User: A lysine at the start of a target helix meets three binder residues at once. What surrounds it? The target is a Corynebacterium molybdopterin biosynthesis enzyme, possibly just one domain.

Target: MLTTPARYTGAVIVASDRVYEKQRDNISGDLAAHLLSHHDVHVSRTEVIPEGQEPLRQLLKACVDDGIDVIAVVGSTGVGVGNYTPEISAELIDARLYGLETQVLLEGLKNSPKAGLCRGIIGLTQHGGGSLIINSASSKGGVKDTLGVVLPLLGDIF

Starting minibinder, 85 residues: DFELPEFKNYKEATEYFIENRDEILKQLGFKPVTEEQVKKLRELVEKNKEIFEKLTNSELRSFFLLAMIDDDKDYEKIFKFKFGN

Folding the sequences together gives this model.
């Protein structure tokens, strides 16, 4: 009988100049991959890319085209130069999960008023299927709050 | 968000995470690690000391943080995930 391959495939994309240039550890990316793996998601891709539109657009589209079920995009969710994770994600999301975005915000606000600065979005690339794209702020707490809300609901989303 | 220090070696990293485990886990909202789990973590590190001696600070921080937060506390599995095939 089947030993249990994970129910879903996953990717973690970290969009951060500091991590890309090795000026900061990729702990938030590692945390994201860890949390995914504990919710029946096999992480088949982990990538660190520079901030900006084009690196993310290319990689995110490739992940969606490859049929990856759950894609966590960590970082580039603020108002700073090169922070385009929400805008690039919106190019691919068809069914946006505004309620989950709100729930993530509420969870984050229990810990910091800075949670309100995150512009991250969450949604499916197709109604009824496709890929689930999840934006998270770059902090360890932000990743924990975001994925802690969303990942228990994967069975309901898919 | 909190910062993790530079370590001289893997032994210093091990003691840092063990000594500060309650504060780290509380700040991230995870369950505490028991003394039995600490003992198993130390045993894994000692069993694999040749690998730990070669790890970068980035790899040490990543491994110990993940070990502390893991719900199953299966340190062999985490070690294999991070450093095995």

Advisor: That is the target's Lys140, held by the binder's Asp1, Phe2 and Leu28. Alongside, the binder's third helix and the following loop cover the target's Asp25, Ile27, Asp30, His34 and His38. All structures and outcomes here come from computation, with no measured affinities behind them.

User: The binder's Phe2 rests against the target's Lys140 and hydrogen-bonds to it through the backbone. Is Phe2Tyr predicted to bind more strongly?

Advisor: No, it appears comparable. Tyr2 still lies against the lysine, though the hydrogen bond goes, as does contact between the binder's Leu66 and the target's Asp30. The retained ring packing may suffice. The starting design remains the reference, the best so far, on which each mutant is built.

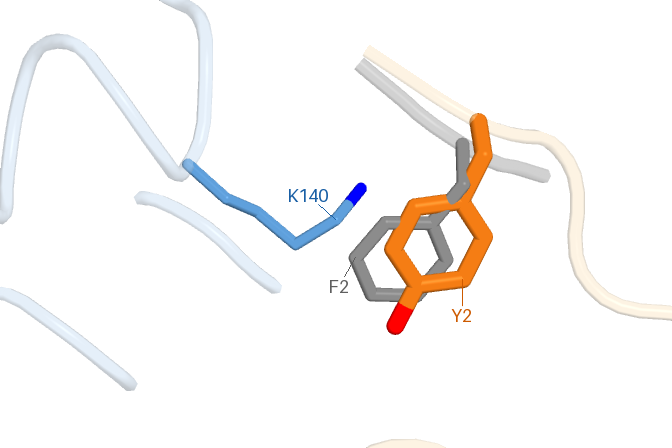
Phe2Tyr beside Lys140, with the old side chain gray, the new one orange and target residues blue. These views use one predicted model apiece and draw its polar contacts as dashes; some don't hold up in repeat predictions, and the text doesn't count them.

User: The binder's Asp72 only grazes the target's His38. Can I order Asp72Glu without worrying about losing binding?

Advisor: Yes, predicted binding holds steady. Glu72 has no lasting target contact, so a longer acid seems to offer nothing, and the reference stays.

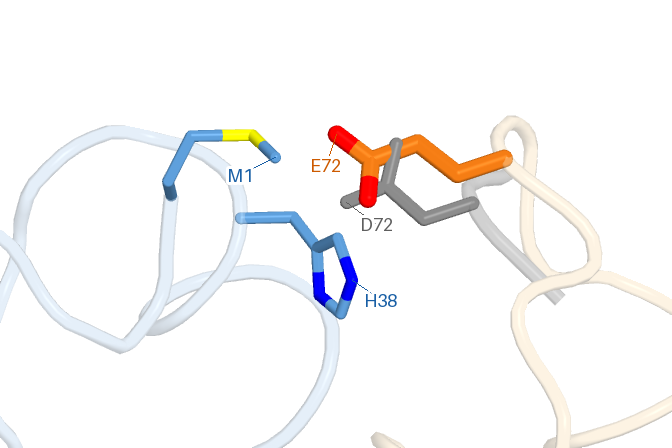
Asp72Glu with the target's Met1 and His38.

User: Explain briefly how Asp72Ser, at that same loop position, changes binding.

Advisor: It leaves modelled binding as is. Ser72 also just brushes the target's His38, suggesting that the charge contributes little. It is not kept.

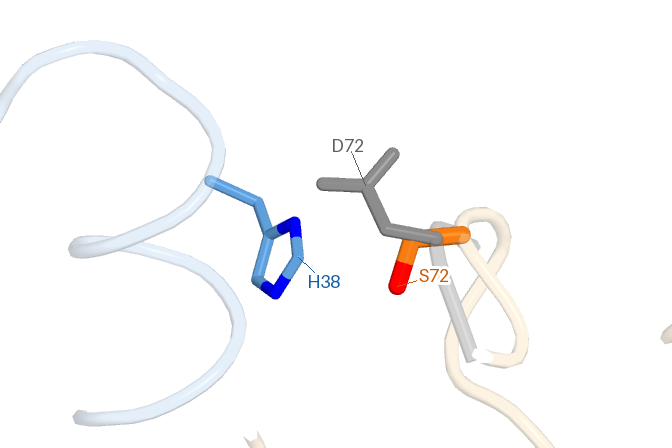
Asp72Ser near the target's His38.

User: Phe81, in the binder's fourth helix, has no stable target contact. Does Phe81Met gain or lose affinity?

Advisor: It gains predicted affinity and becomes the reference. Met81 has no stable target contact either, so the contacts leave the gain unexplained.

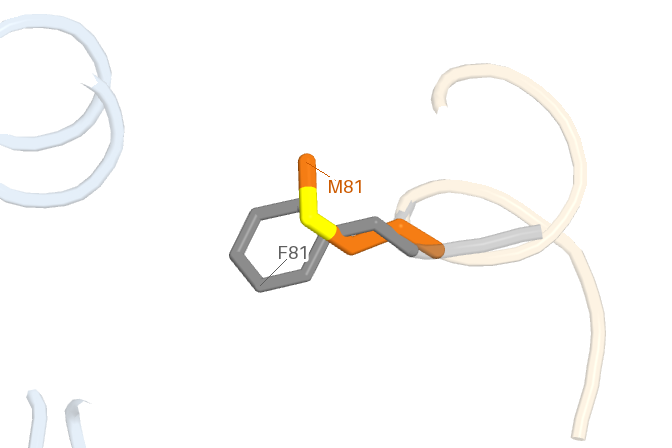
Phe81Met, with no target residue close enough to draw.

User: Leu28, in the binder's first helix, presses on the target's Lys140 and makes a backbone hydrogen bond to its Lys144. The binder's Asp71 skims the target's His38. Could Leu28Ile with Asp71Glu give a tighter hold?

Advisor: Yes, a tighter hold is predicted, and both replacements carry forward. Ile28 sits against the target's Lys140 and Gly141 without that hydrogen bond, while Glu71 makes no persistent contact. The binder's Ile69 reaches the target's Leu31, and its Asp1 stops packing against Lys140. Isoleucine may fit better beside the glycine, but neither replacement can be credited alone.

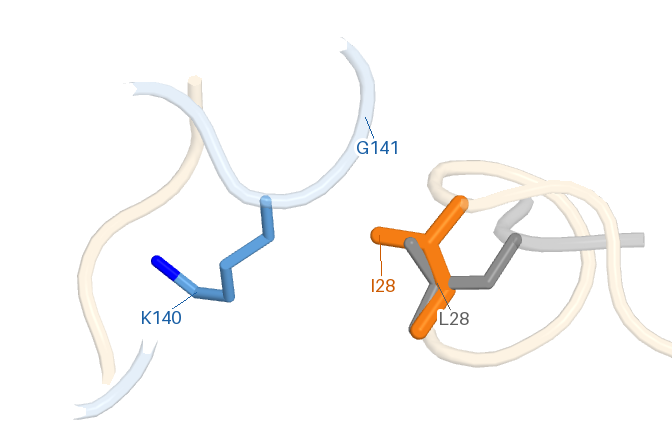
Leu28Ile with the target's Lys140 and Gly141.

User: In this reference, Phe2 still has its packing and backbone bond to the target's Lys140. What does Phe2Tyr do to affinity here?

Advisor: It lowers predicted affinity, so Phe2 stays. This time the hydrogen bond survives but the packing is lost. Perhaps the added hydroxyl keeps the ring from settling on the lysine's hydrocarbon stem in this background.

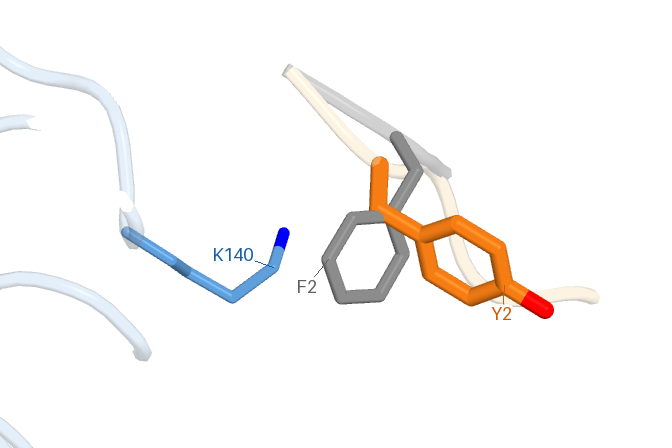
Phe2Tyr next to the target's Lys140.

User: The binder's Ile28 touches the target's Lys140 and Gly141, and its Ser58 hydrogen-bonds to the target's Asp25. Is Ile28Phe with Ser58Lys predicted to bind more strongly?

Advisor: No, it appears to bind far more weakly, and both are dropped. The mutant has no reliable placement, so its contacts are unknown. The ring may crowd the glycine, or lysine may be too long to replace serine's short hydrogen bond; the two effects cannot be separated.

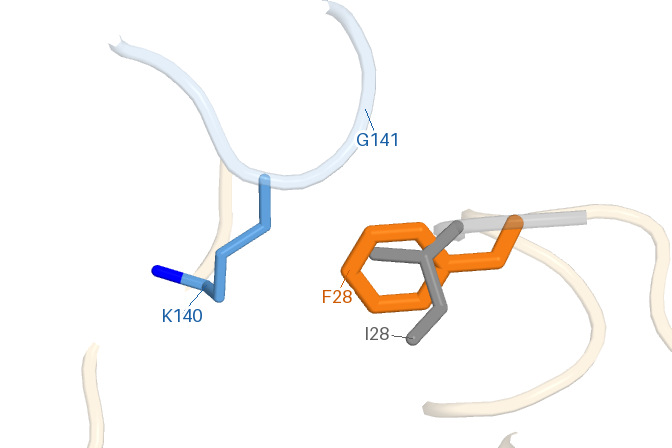
Ile28Phe with the target's Lys140 and Gly141.

User: Arg61, in the binder's third helix, forms a salt bridge with the target's Asp25 and leans on its Ile27. Can I order Arg61His without losing binding?

Advisor: No, binding likely drops, so Arg61 stays. His61 still touches Ile27 but offers Asp25 only a hydrogen bond. A mostly neutral histidine is probably a poorer partner for the carboxylate.

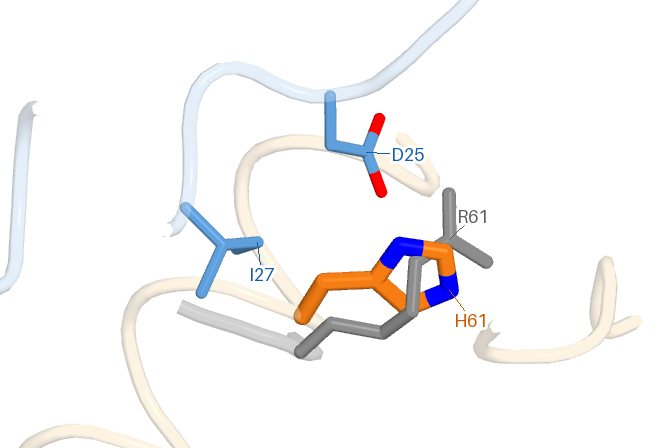
Arg61His with the target's Asp25 and Ile27.

User: The binder's loop residue Phe30 lies against the target's Leu35 and Lys144. How does Phe30Tyr change binding?

Advisor: Predicted binding is unchanged, and so is the reference. Tyr30 keeps Lys144 and loses Leu35, while the binder's Arg61 packs against the target's Asp25. The position seems to tolerate a hydroxyl without profiting from it.

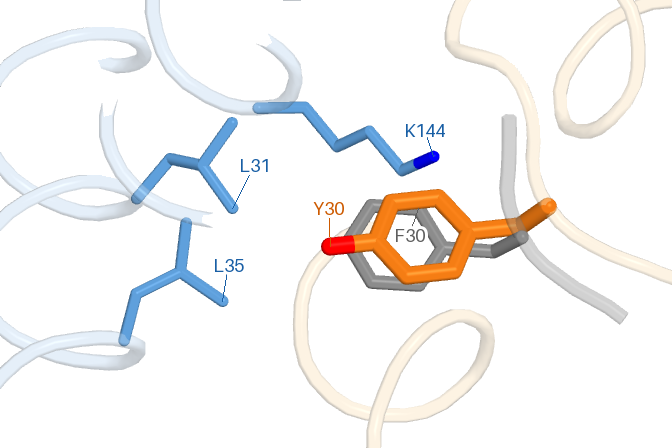
Phe30Tyr with the target's Leu31, Leu35 and Lys144.

User: Phe2 holds the target's Lys140, while the binder's Lys77 has no regular target partner. Does Phe2Ser with Lys77Leu gain or lose affinity?

Advisor: It loses a great deal of predicted affinity, and neither is kept. Ser2 hardly reaches Lys140 and Leu77 finds no partner, although the binder's Asp1 packs against Lys140 again. Removing the ring is the likelier cause, but Leu77 may contribute.

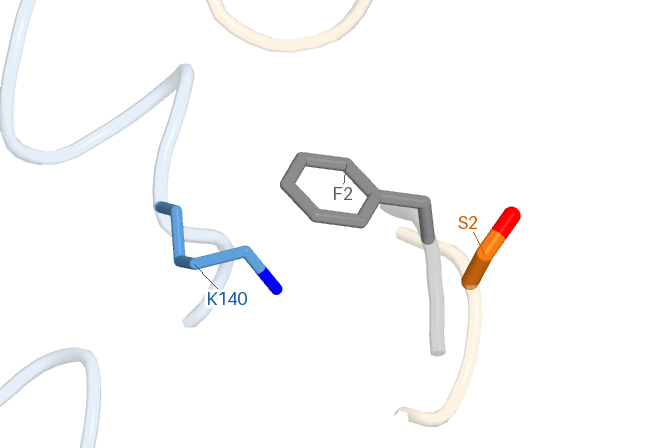
Phe2Ser beside the target's Lys140.

User: Ser62, in the binder's third helix, hydrogen-bonds to the target's Asp30. Could Ser62Asp tighten the hold?

Advisor: No, the predicted hold is far looser, with no dependable bound arrangement. Aspartate would replace a hydrogen-bond donor with a negative charge facing another, so repulsion is a plausible cause. Ser62 stays.

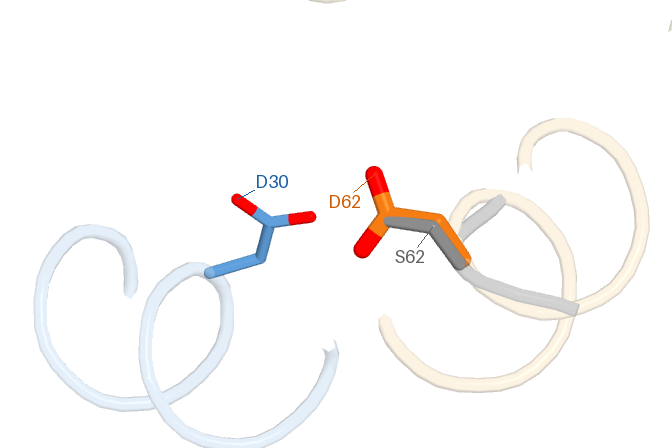
Ser62Asp with the target's Asp30.

User: Back at Arg61, which meets the target's Asp25 and Ile27, what does Arg61Lys do to affinity?

Advisor: Nothing meaningful; computed affinity holds steady, and the reference keeps arginine. Lys61 preserves the salt bridge, though it loses Ile27 and the binder's Glu6 comes near the like-charged Asp25. Positive charge seems to matter more here than packing.

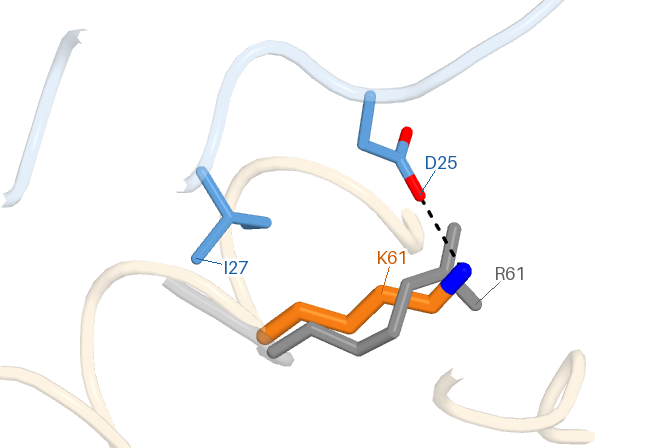
Arg61Lys with the target's Asp25 and Ile27.

User: The binder's Leu4 scarcely touches the target's Ile27, and its Phe30 contacts the target's Leu35 and Lys144. Is Leu4Trp with Phe30Tyr predicted to bind more strongly?

Advisor: No, it appears to bind more weakly and is set aside. Tyr30 again keeps only Lys144. Trp4 lies against the target's Lys140, and the binder's Phe2 loses its backbone bond there. Since Phe30Tyr alone is neutral, the bulky tryptophan is the likely cause, perhaps by disturbing the binder's N-terminal loop.

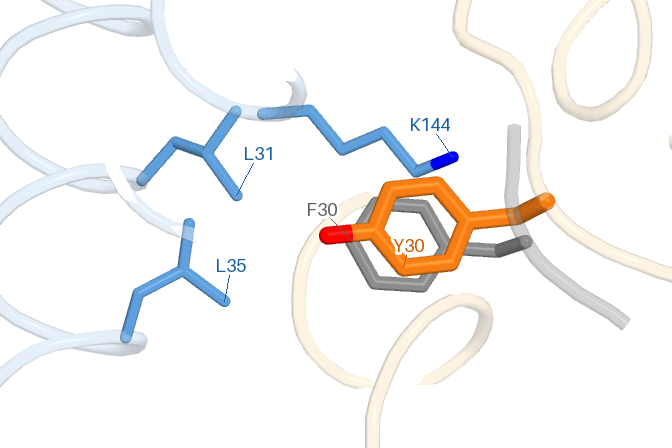
Phe30Tyr, from the double mutant, with the target's Leu31, Leu35 and Lys144.

User: Given Arg61's salt bridge to the target's Asp25, can I order Arg61Gln without losing binding?

Advisor: No, binding is expected to drop sharply, so arginine remains. Gln61 touches the target's Ile27, but the salt bridge disappears, along with the hydrogen bond from the binder's Ser58 to Asp25. That may explain why it fares worse than histidine, which still bonds to the aspartate.

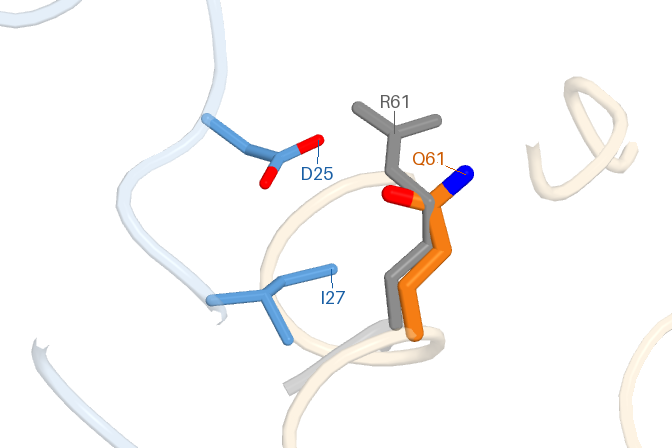
Arg61Gln with the target's Asp25 and Ile27.

User: The binder's Asp1 touches the target's Ser139 and binds its Lys140 through a salt bridge and a hydrogen bond to the backbone. How does Asp1Met change binding?

Advisor: It severely erodes predicted binding, leaving no trustworthy pose. Methionine's side chain cannot pair with the lysine's charge, which probably removes an anchor. Asp1 stays.

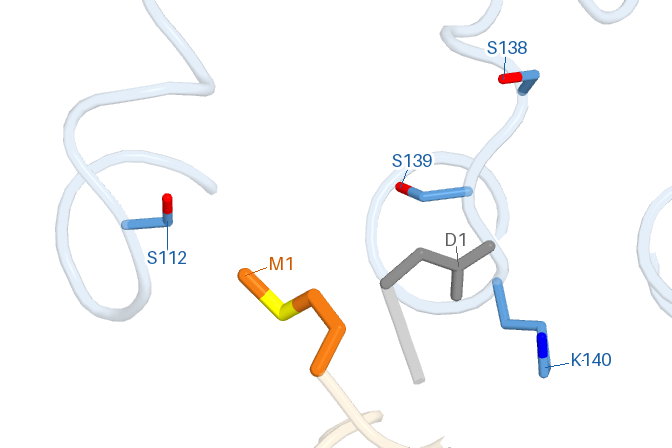
Asp1Met laid onto the earlier design's pose, with the target's Ser112, Ser138, Ser139 and Lys140.

User: The binder's Asp72 still only grazes the target's His38. Does Asp72Ile gain or lose affinity?

Advisor: It gains predicted affinity and becomes the reference. Ile72 nestles against the target's His34 and Leu35, and the interface shifts. The binder's Ile28, Phe30 and Leu65 gain contacts with the target's Lys144, Leu31 and Ile27, respectively. The binder's Asp70 lets go of His34, and its Ile69 leaves Leu31. A hydrophobic side chain appears to exploit a patch that aspartate, glutamate and serine leave unused.

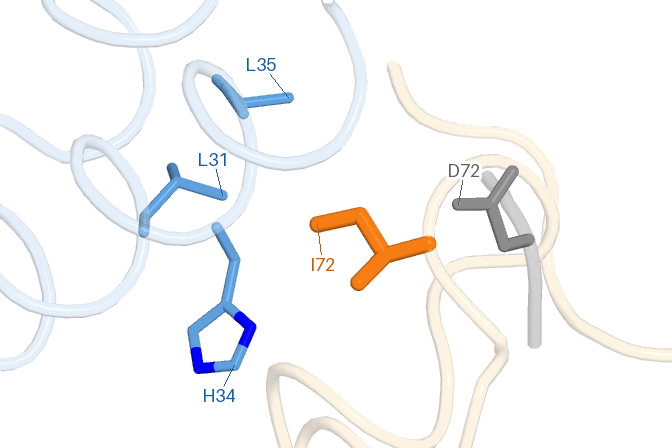
Asp72Ile with the target's Leu31, His34 and Leu35, the old binder laid onto the new pose.

User: With Ile72 in place, Phe2 retains both contacts with the target's Lys140. Could Phe2Tyr give a tighter hold now?

Advisor: No, the modelled hold is far looser, and Phe2 stays. Tyr2 makes only glancing contact with Lys140. The binder's Ile28 loses the target's Lys144, and its Phe30 loses the target's Leu31 and Leu35, while its Ile69 and Asp70 regain their earlier contacts. Tyrosine seems tolerable only when its ring stays against the lysine, which depends on the rest of the design.

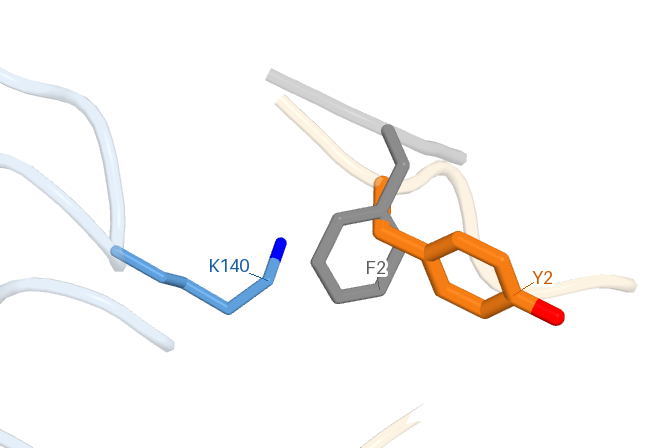
Phe2Tyr in the Ile72 design, beside the target's Lys140.

User: Which design comes out best overall?

Advisor: The one carrying Leu28Ile, Asp71Glu, Asp72Ile and Phe81Met. It is predicted to bind far better than the start, with a confidently modelled interface. In this complex, its Met81 rests on the target's His34, and its Glu71 backbone hydrogen-bonds to the target's His38.

Final sequence: DFELPEFKNYKEATEYFIENRDEILKQIGFKPVTEEQVKKLRELVEKNKEIFEKLTNSELRSFFLLAMIDEIKDYEKIFKMKFGN

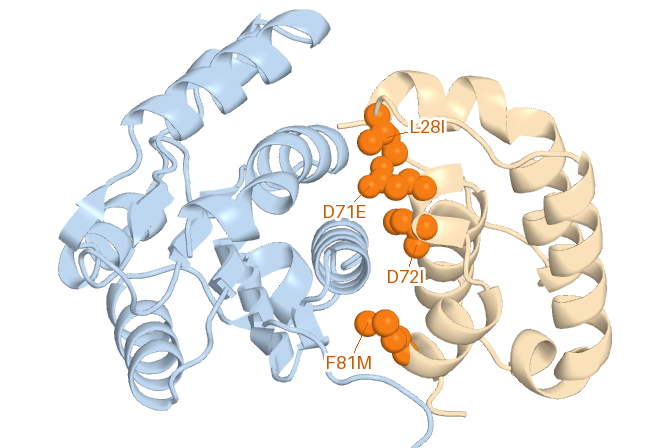
The final complex, with the target pale blue, the binder pale orange and side chains that differ from the start as orange spheres.

User: What does this target want from a binder?

Advisor: Around the target's Lys140, the predictions favor an acid at binder position 1, phenylalanine at 2 and an aliphatic residue such as isoleucine at 28. For the target's Asp25, they favor arginine or lysine at 61, with Ser58 alongside. The target's Asp30 suits a small hydrogen-bond donor at 62 and also pairs with the binder's Lys82. The target's Leu31, His34 and Leu35 suit hydrophobic cover, supplied by the binder's Phe30, Leu66, Ile72, Ile78 and Met81.

The predictions disfavor removing the charge at binder position 1 or 61, an acid at 62, tyrosine at 2 in the improved designs, and probably tryptophan at 4. They also disfavor Ile28Phe with Ser58Lys and Phe2Ser with Lys77Leu, though only as pairs. Whether any of these designs really binds remains unknown.